# Tuning a minibinder against a Streptomyces ParB/Sulfiredoxin domain protein

The target was a ParB/Sulfiredoxin domain-containing protein from Streptomyces, and the sequence used may represent only one of its domains. The binder was a 63-residue minibinder. All structures and changes in binding described here came from computation, not experiment.

Target sequence: MKEMNGIHNPLSLDIIDAKGYLTGQETWDDDHVASIADSMRRHGWQGPPLVVLPEWAISYSGTHRLLAAAATGLESVPAVRLEDLFEACGLDLEAIVAAEDLMVTMHRPEILAHLPEGIRAAYTLDDIV

Starting binder: MKEYLRVAKYILENPKMSAGDKIVLERLIDIFENAEKVSEKVLMSARHNLRKYAKRLGIPLNQ

In silico complex, binder last:
């Protein structure tokens, strides 16, 4: 894992179109989505960036924010690529995906368990369980 | 791919689908309607998502 202490976070923010991404979650709170959508109309995006895998069009985090952004037509939202997050932690995402059955792994939280707990908390990845 | 599109459209009309579900299903329909313009990885993601809905609703979806 690359050292993160004493280095400004090496991850660059990407700007993505939320409507192009699928959630990994099966359930969510629609009232919460509506509340976030109302806030987004007044304030734009708030909270940490989405963690996404662009080649698969998947967001691993922020289902409520993802759906709210799509509902409000917010064209640009911040994201970080899952590959970059893994690389910053010294992990090879492609090797893990190849070893662990590609489709099942990419749509299940098991792939995220490789990340340190602090990283998962910072990007709100623990709430996809 | 025609089967996935048909099933997605069928599910979209289900009165049990929430506002959030409709957003997801409309995205799936868009992907399946434009299947020649998207990667196999994106198609795999879309099919996986639709299978979750089909399973929840007890709708057979051939694979």
């Amino acid at each position: 894992m690359k050292e993160m202490n004493g280095i400004h976070n090496p991850l660059s923010l990407d700007i993505i179109d939320a409507k192009g991404y699928l959630t990994g979650q099966e359930t969510w709170d629609d009232d919460h989505v509506a509340s976030i959508a109302d806030s987004m109309r007044r304030h734009g995006w708030q909270g940490p960036p989405l963690v996404v895998l662009p080649e698969w069009a998947i967001s691993y985090s922020g289902t409520h924010r993802l759906l709210a952004a799509a509902a409000t037509g917010l064209e640009s939202v911040p994201a970080v690529r899952l590959e970059d997050l893994f690389e910053a932690c010294g992990l090879d995402l492609e090797a893990i995906v190849a070893a662990e059955d590609l489709m099942v792994t990419m749509h299940r939280p098991e792939i995220l368990a490789h990340l340190p707990e602090g990283i998962r908390a910072a990007y709100t990845l623990d709430d996809i369980v | 791919m025609k089967e996935y599109l048909r099933v997605a459209k069928y599910i979209l009309e289900n009165p049990k689908m929430s506002a959030g579900d409709k957003i997801v299903l409309e995205r799936l329909i868009d992907i399946f309607e434009n299947a020649e313009k998207v990667s196999e990885k994106v198609l795999m993601s879309a099919r996986h998502n639709l299978r979750k809905y089909a399973k929840r609703l007890g709708i057979p979806l051939n694979q």

The site centred on a target loop running from Y21 to W28. To one side lay the target's K19, D30 and a nonpolar patch of V33, L67, A70 and A71, and to the other lay its E55, W56, A57 and I58. The binder's helix 2 faced the first region, helix 3 faced the second, and both reached the loop. Each step mutated the best design so far, called the baseline, and was compared with it.

## Along the target's loop

In step 1, L28V was predicted to boost binding. The binder's leucine had rested against the target's L22, which the shorter valine only grazed. Meanwhile, binder I23 gained contact with target A70, and binder N49 with target L22. The smaller side chain may have let its neighbours settle closer. V28 entered the baseline.

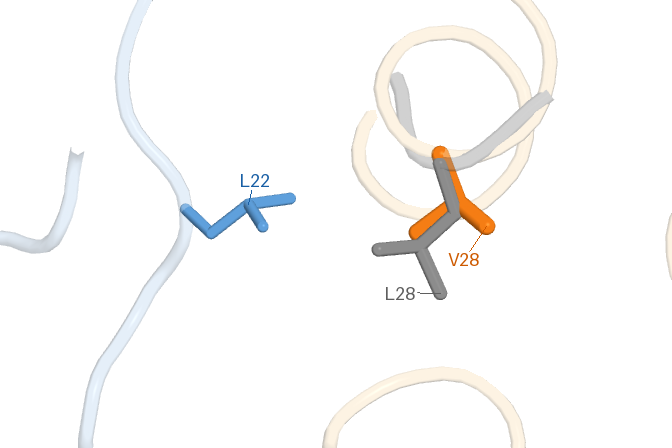
L28V beside target L22, with the old side chain in gray, the new one in orange and target residues in blue. Here and below, any dashes link polar atoms that lie close in one sampled model; only those that persist from model to model count as bonds in the text.

G20S, in step 2, left predicted binding about the same. The binder's glycine had only brushed target W28, D30 and L67. Serine sat more firmly against W28 and L67, but binder I23 lost its own contact with L67, so gain and loss may have cancelled. Glycine stayed.

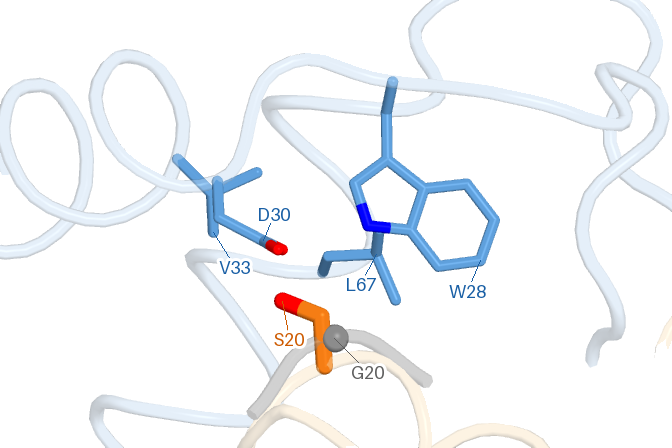
G20S among target W28, D30, V33 and L67.

Step 3 tried K52H, with no appreciable change in predicted binding. The lysine had lain along target E26 and hydrogen-bonded to its backbone. Histidine also lay against E26 and hydrogen-bonded to it, apparently an even exchange, and it was not adopted.

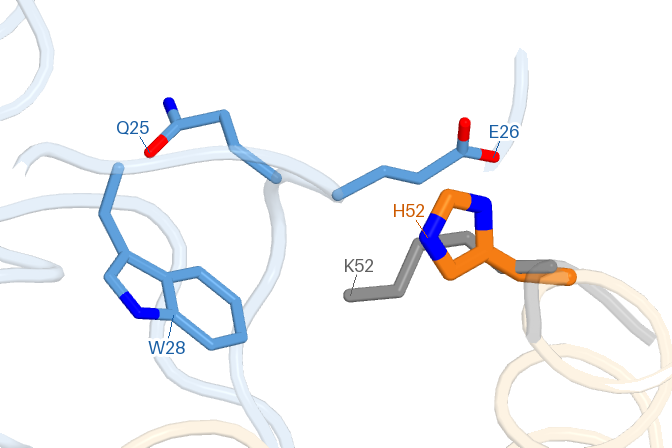
K52H near target Q25, E26 and W28.

## Around the target's D30 and W56

Step 4 combined D21N and K41R, which together were predicted to diminish binding. On paper both looked favourable: N21 removed a negative charge near target D30 and met target W28, while R41 kept the lysine's contacts with target E55 and W56 and formed a salt bridge with E55. However, binder I23 lost target A70 and A71, and the hydrogen bond from binder S18 to target D30 gave way to one from the backbone of binder A19. The lost nonpolar contact may have outweighed the polar gains. Neither mutation was kept.

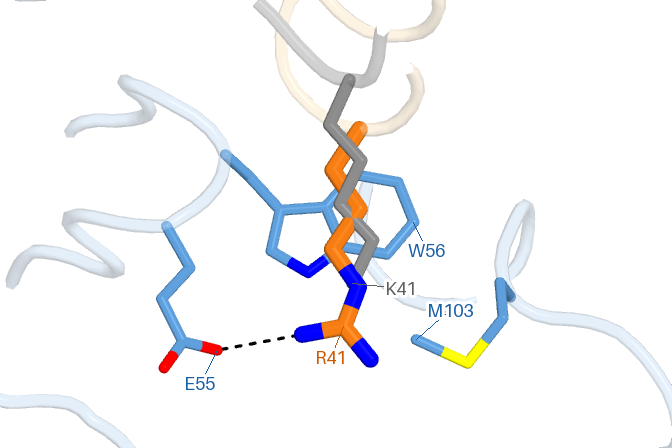
K41R with target E55, W56 and M103.

Predicted binding was essentially unmoved by M44I in step 5. Methionine and isoleucine both leaned on target W56, suggesting that either nonpolar shape could cover the indole ring. The baseline kept methionine.

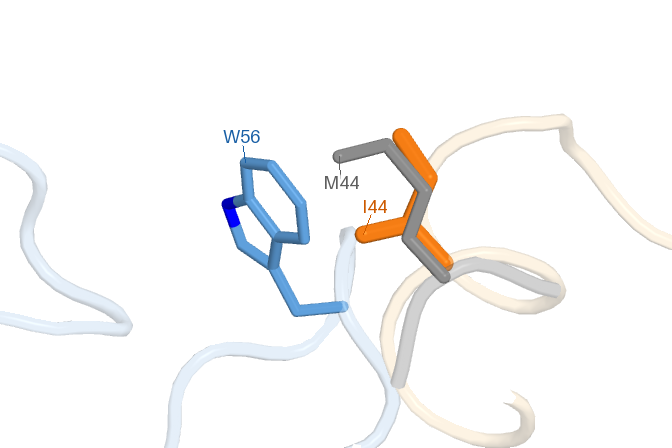
M44I next to target W56.

In step 6, K41E with S45G was predicted to diminish binding sharply. The complex could not be modelled reliably, so only the old contacts offered clues. Binder K41 had lain against target E55 and W56, and binder S45 had hydrogen-bonded to the W56 backbone. Glutamate would put like charges together, while glycine would remove the hydroxyl and could loosen the helix. The pair was discarded.

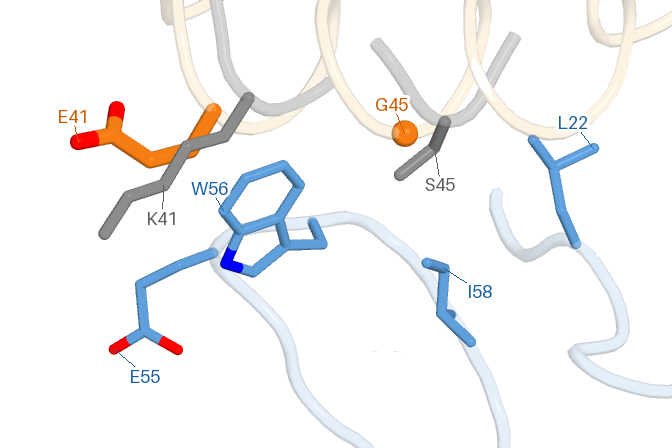
K41E and S45G with target L22, E55, W56 and I58.

K41Y, S45M and N49M, in step 7, also greatly diminished predicted binding and were dropped. Again, no dependable arrangement emerged. The mutations removed the binder's positive charge beside target E55, its hydroxyl at the target's W56 backbone and its amide beside target L22. Changing so much of one helical face at once left the cause unresolved.

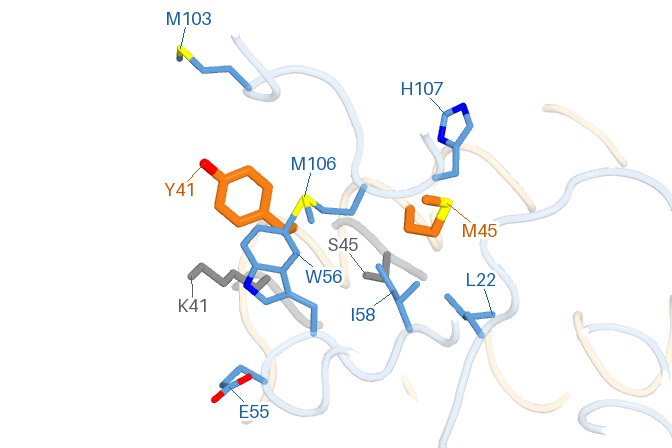
K41Y and S45M with target residues including L22, E55, W56 and I58.

## The nonpolar patch and the face of helix 3

Step 8 paired I23F with N49G and was predicted to diminish binding. The binder's isoleucine had fitted against target L67, A70 and A71. Phenylalanine kept L67 and A70 but traded A71 for target K19, while G49 gave up the asparagine's contact with target L22. Either a poorer fit for the ring or the missing side chain could have been responsible, and the baseline stood.

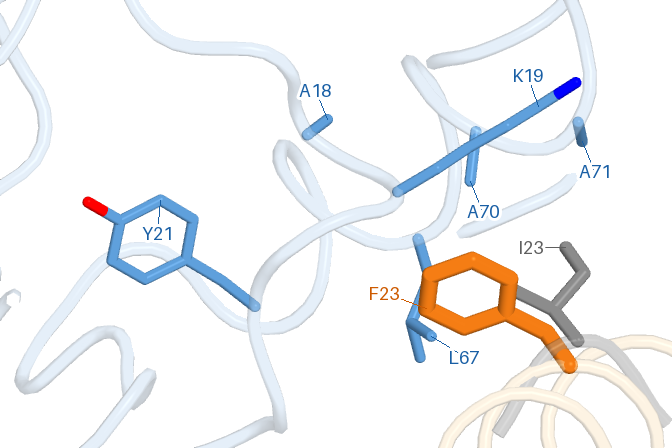
I23F among target residues including K19, L67, A70 and A71.

A large drop in binding was predicted in step 9 for V42L, K52R and Y53F. The binder's V42 had nestled against target W56 and A57, but leucine made only glancing contact there. R52 stayed beside target E26, with its hydrogen bond shifted from the backbone of E26 to that of Q25. Position 53 skimmed target W28 with either ring. Binder R27 gained target Y21, while binder I23 lost target A70. Looser packing was a plausible cause, though no mutation was isolated. All were set aside.

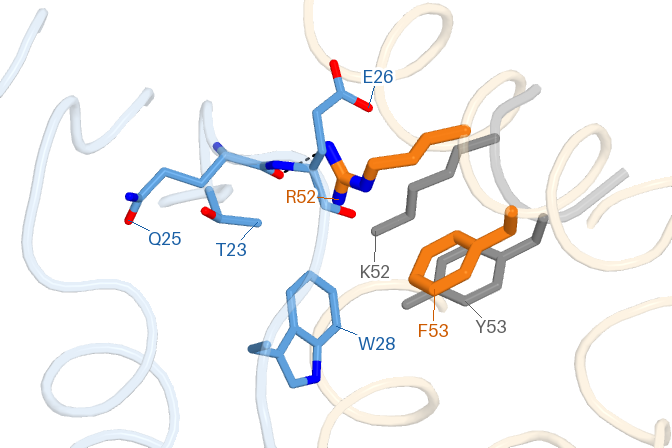
K52R and Y53F near target T23, Q25, E26 and W28.

## The loop's polar groups and their surroundings

In step 10, N49K was predicted to boost binding. Asparagine had simply rested on target L22. The longer lysine reached the backbone of target T23 and Q25 and also hydrogen-bonded to the T23 side chain. Loops often leave carbonyl oxygens exposed, and a flexible chain tipped with a positive donor probably suited them. K49 was carried forward.

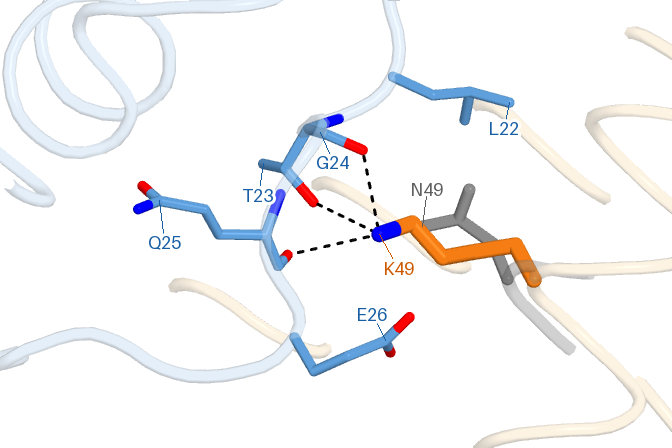
N49K against the target loop from L22 to E26.

Step 11 brought S18M, I23A and K49L, and predicted binding was heavily diminished. The binder could not be placed with any certainty. Methionine could not replace serine's hydrogen bond to target D30, alanine offered less surface to target L67, A70 and A71, and leucine had no donor for target T23 and Q25. Any of these losses could have mattered, and the variant was rejected.

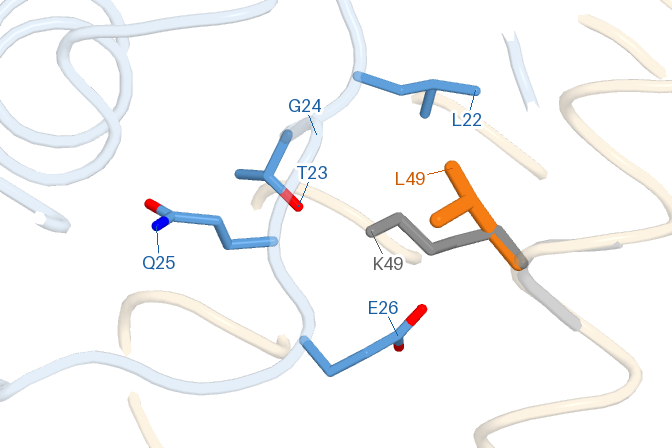
K49L laid onto the baseline's pose, with target L22 through E26.

R56L made little difference to predicted binding in step 12. The binder's arginine had hydrogen-bonded to the backbone of target E26, whereas leucine found no lasting partner. Binder K49 picked up contact with target L22. The arginine's bond thus seemed dispensable, although R56 remained in the baseline.

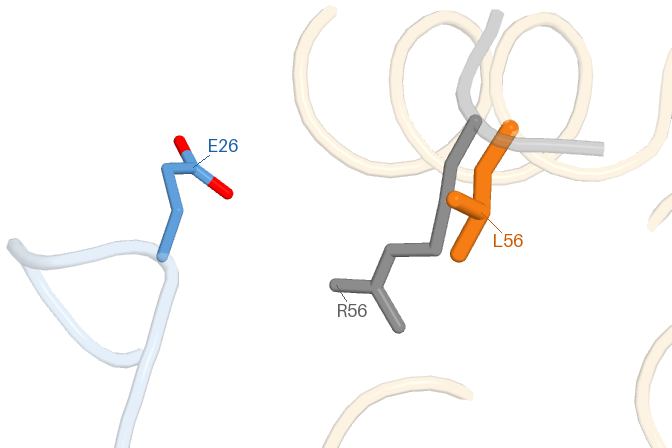
R56L near target E26.

Together, R27Q and K49D were predicted to diminish binding severely in step 13, and gave no trustworthy model of the complex. Binder R27 had hydrogen-bonded to the backbone of target K19 and G20 and touched target G20 and L22. Glutamine shortened that reach. Aspartate replaced the donor at binder position 49 with a negative charge facing loop carbonyls, near target E26, which was probably unfavourable. Neither was retained.

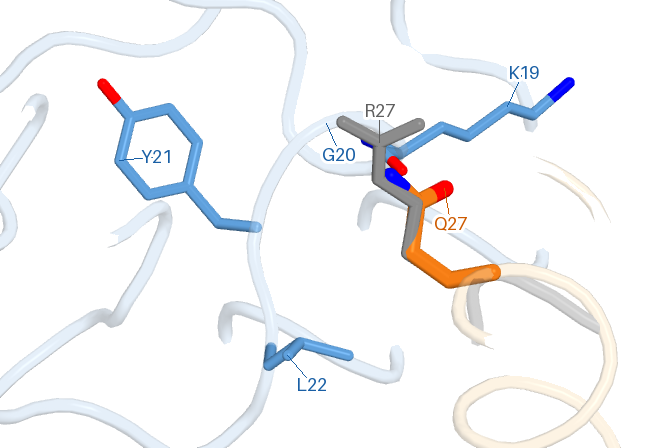
R27Q laid onto the baseline's pose, with target K19, G20, Y21 and L22.

In step 14, K49Y alone was predicted to diminish binding greatly. Tyrosine still hydrogen-bonded to the backbone of target T23 and Q25 and added contact with target L22, but it lost the bond to the T23 side chain. So small a shift in contacts hardly explained the drop. Lysine's charge or flexibility may have been what counted, and it stayed.

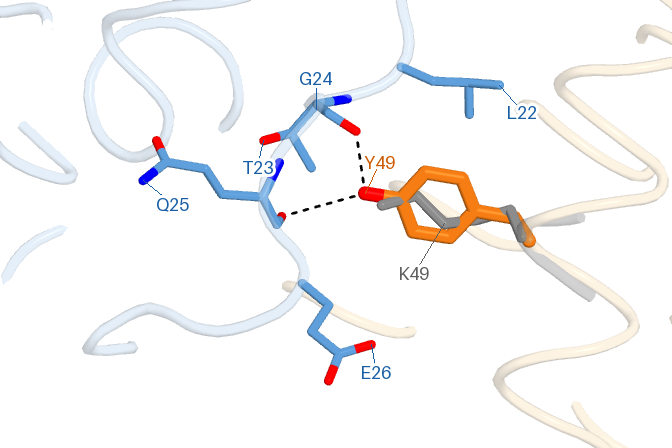
K49Y beside target L22, T23, G24, Q25 and E26.

## Both helices across the site

Step 15, S45F, was predicted to leave binding roughly level. Serine had hydrogen-bonded to the backbone of target W56 and touched target I58. Phenylalanine gave up that bond but spanned target L22, G24 and I58. Binder V28 also closed on target L22, while binder K49 lost its bond to the target's T23 side chain. Added packing seemed to offset the lost polar contacts. Serine was retained.

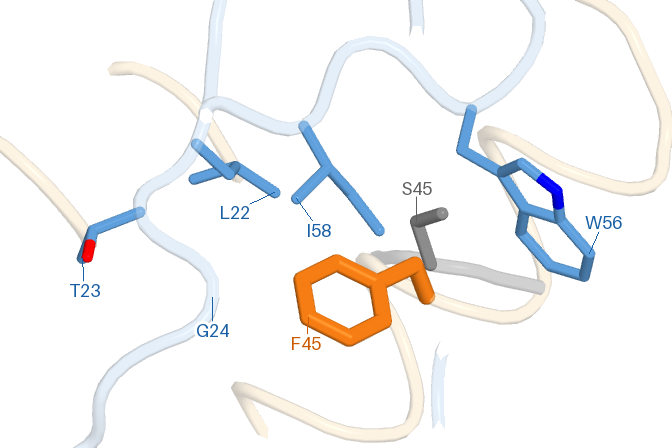
S45F among target L22, T23, G24, W56 and I58.

G20N and K49R, in step 16, were jointly predicted to boost binding. The binder's glycine had bonded to target D30 through its backbone. Asparagine also hydrogen-bonded to D30 and filled space against target W28, V33 and L67. R49 kept the bonds to target T23 and exchanged the one to Q25 for contact with E26, still presenting a long, positive donor to the loop. Binder K41 was left without a salt bridge to target E55. The credit could not be divided, and both mutations joined the baseline.

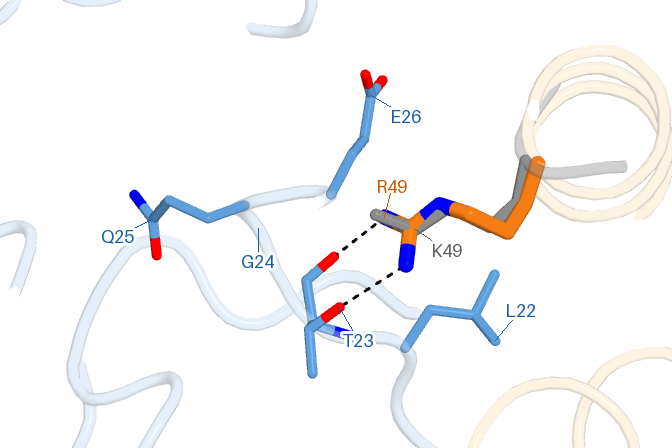
K49R along the target loop from L22 to E26.

Step 17 tested K41R by itself, and it was predicted to diminish binding steeply. Arginine lay against target E55 and W56 just as lysine had, and the only loss was a distant hydrogen bond from binder R56 to the backbone of target E26. That bond had seemed dispensable in step 12, so the contacts did not explain the result. Lysine stayed.

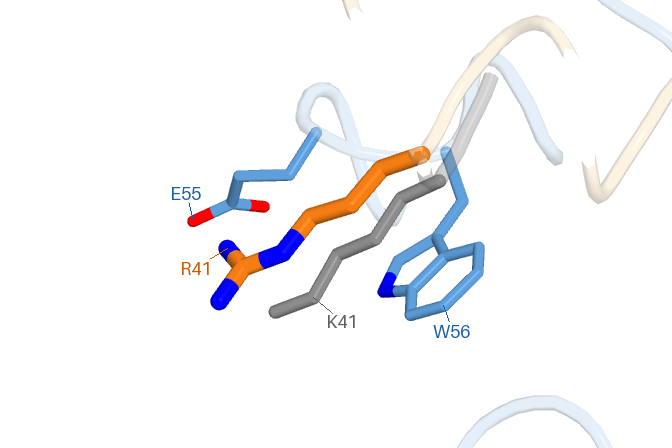
K41R beside target E55 and W56.

With R27Y, in step 18, the prediction was for greatly diminished binding. Arginine had touched target K19 and hydrogen-bonded to the backbone of target A18 and Y21. Tyrosine lay on target K19 and G20 without those bonds, and binder I23 lost target L67 and A70. The rigid ring may have propped helix 2 away from the nonpolar patch. It was not kept.

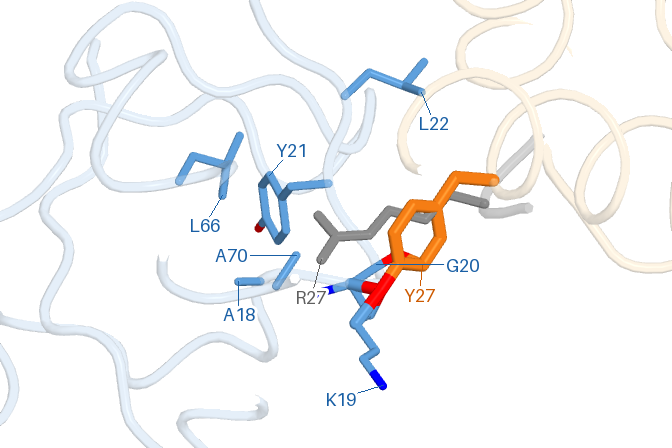
R27Y with target residues including A18, K19, G20, Y21 and A70.

Step 19 combined R27V, V38R and K52N, and was predicted to boost binding. V27 gave up arginine's backbone hydrogen bonds but tucked against target K19 and L22, with binder I23 still seated. R38 just reached target A57, where valine had made no lasting contact. N52 replaced lysine's salt bridge to target E26 with a hydrogen bond. Binder R49 now formed a salt bridge with E26, as did binder K41 with target E55. Compact packing and rearranged charge pairs may both have helped, and all three mutations were kept.

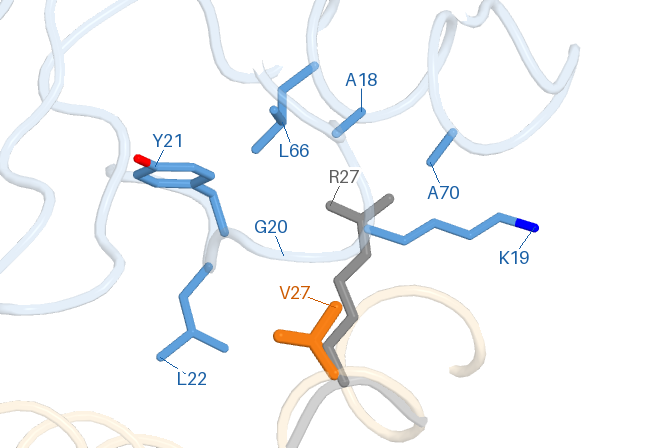
R27V with target residues including A18, K19, Y21 and L22.

## The interface as a whole

The design from step 19 was the best overall, carrying G20N, R27V, L28V, V38R, N49R and K52N relative to the start. Its interface was modelled with confidence, and it was predicted to bind far better than the starting binder.

Final binder: MKEYLRVAKYILENPKMSANDKIVLEVVIDIFENAEKRSEKVLMSARHRLRNYAKRLGIPLNQ

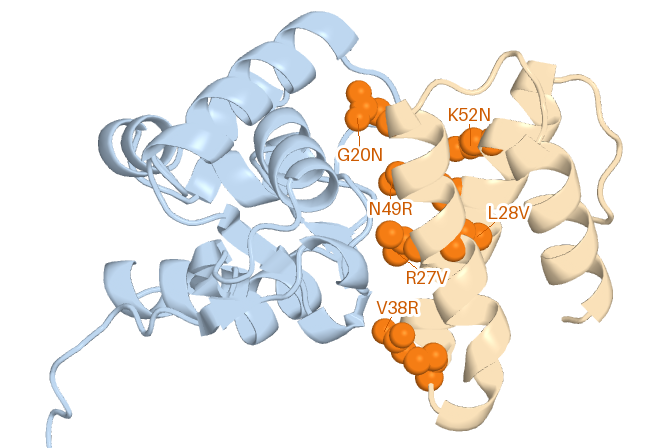
The final complex, with the target in pale blue, the binder in pale orange and side chains that differ from the start as orange spheres.

On the binder's helix 2, the predictions favoured compact side chains. I23 covered target L67, A70 and A71, and several variants with diminished predicted binding lost part of that contact. V24 met target W28, and N20 combined packing with a hydrogen bond to target D30. Valine was preferred to leucine at binder position 28. It also served at position 27, as part of a combined change, whereas tyrosine there fared badly.

On helix 3, the predictions favoured a long, positive donor at position 49, lysine or arginine, facing the target's loop from T23 to E26. Tyrosine there was costly, and glycine, methionine, leucine and aspartate appeared only in unfavourable combinations. Binder position 52 accepted lysine, histidine or asparagine beside target E26. Around target W56, the favoured binder residues were K41, V42, methionine or isoleucine at 44, and serine or phenylalanine at 45. Every variant that replaced K41 was predicted to diminish binding, even with arginine. Overall, the predictions favoured snug nonpolar contacts on both flanks and positive charges near target E26 and E55, and argued against large rings at binder positions 27 and 49.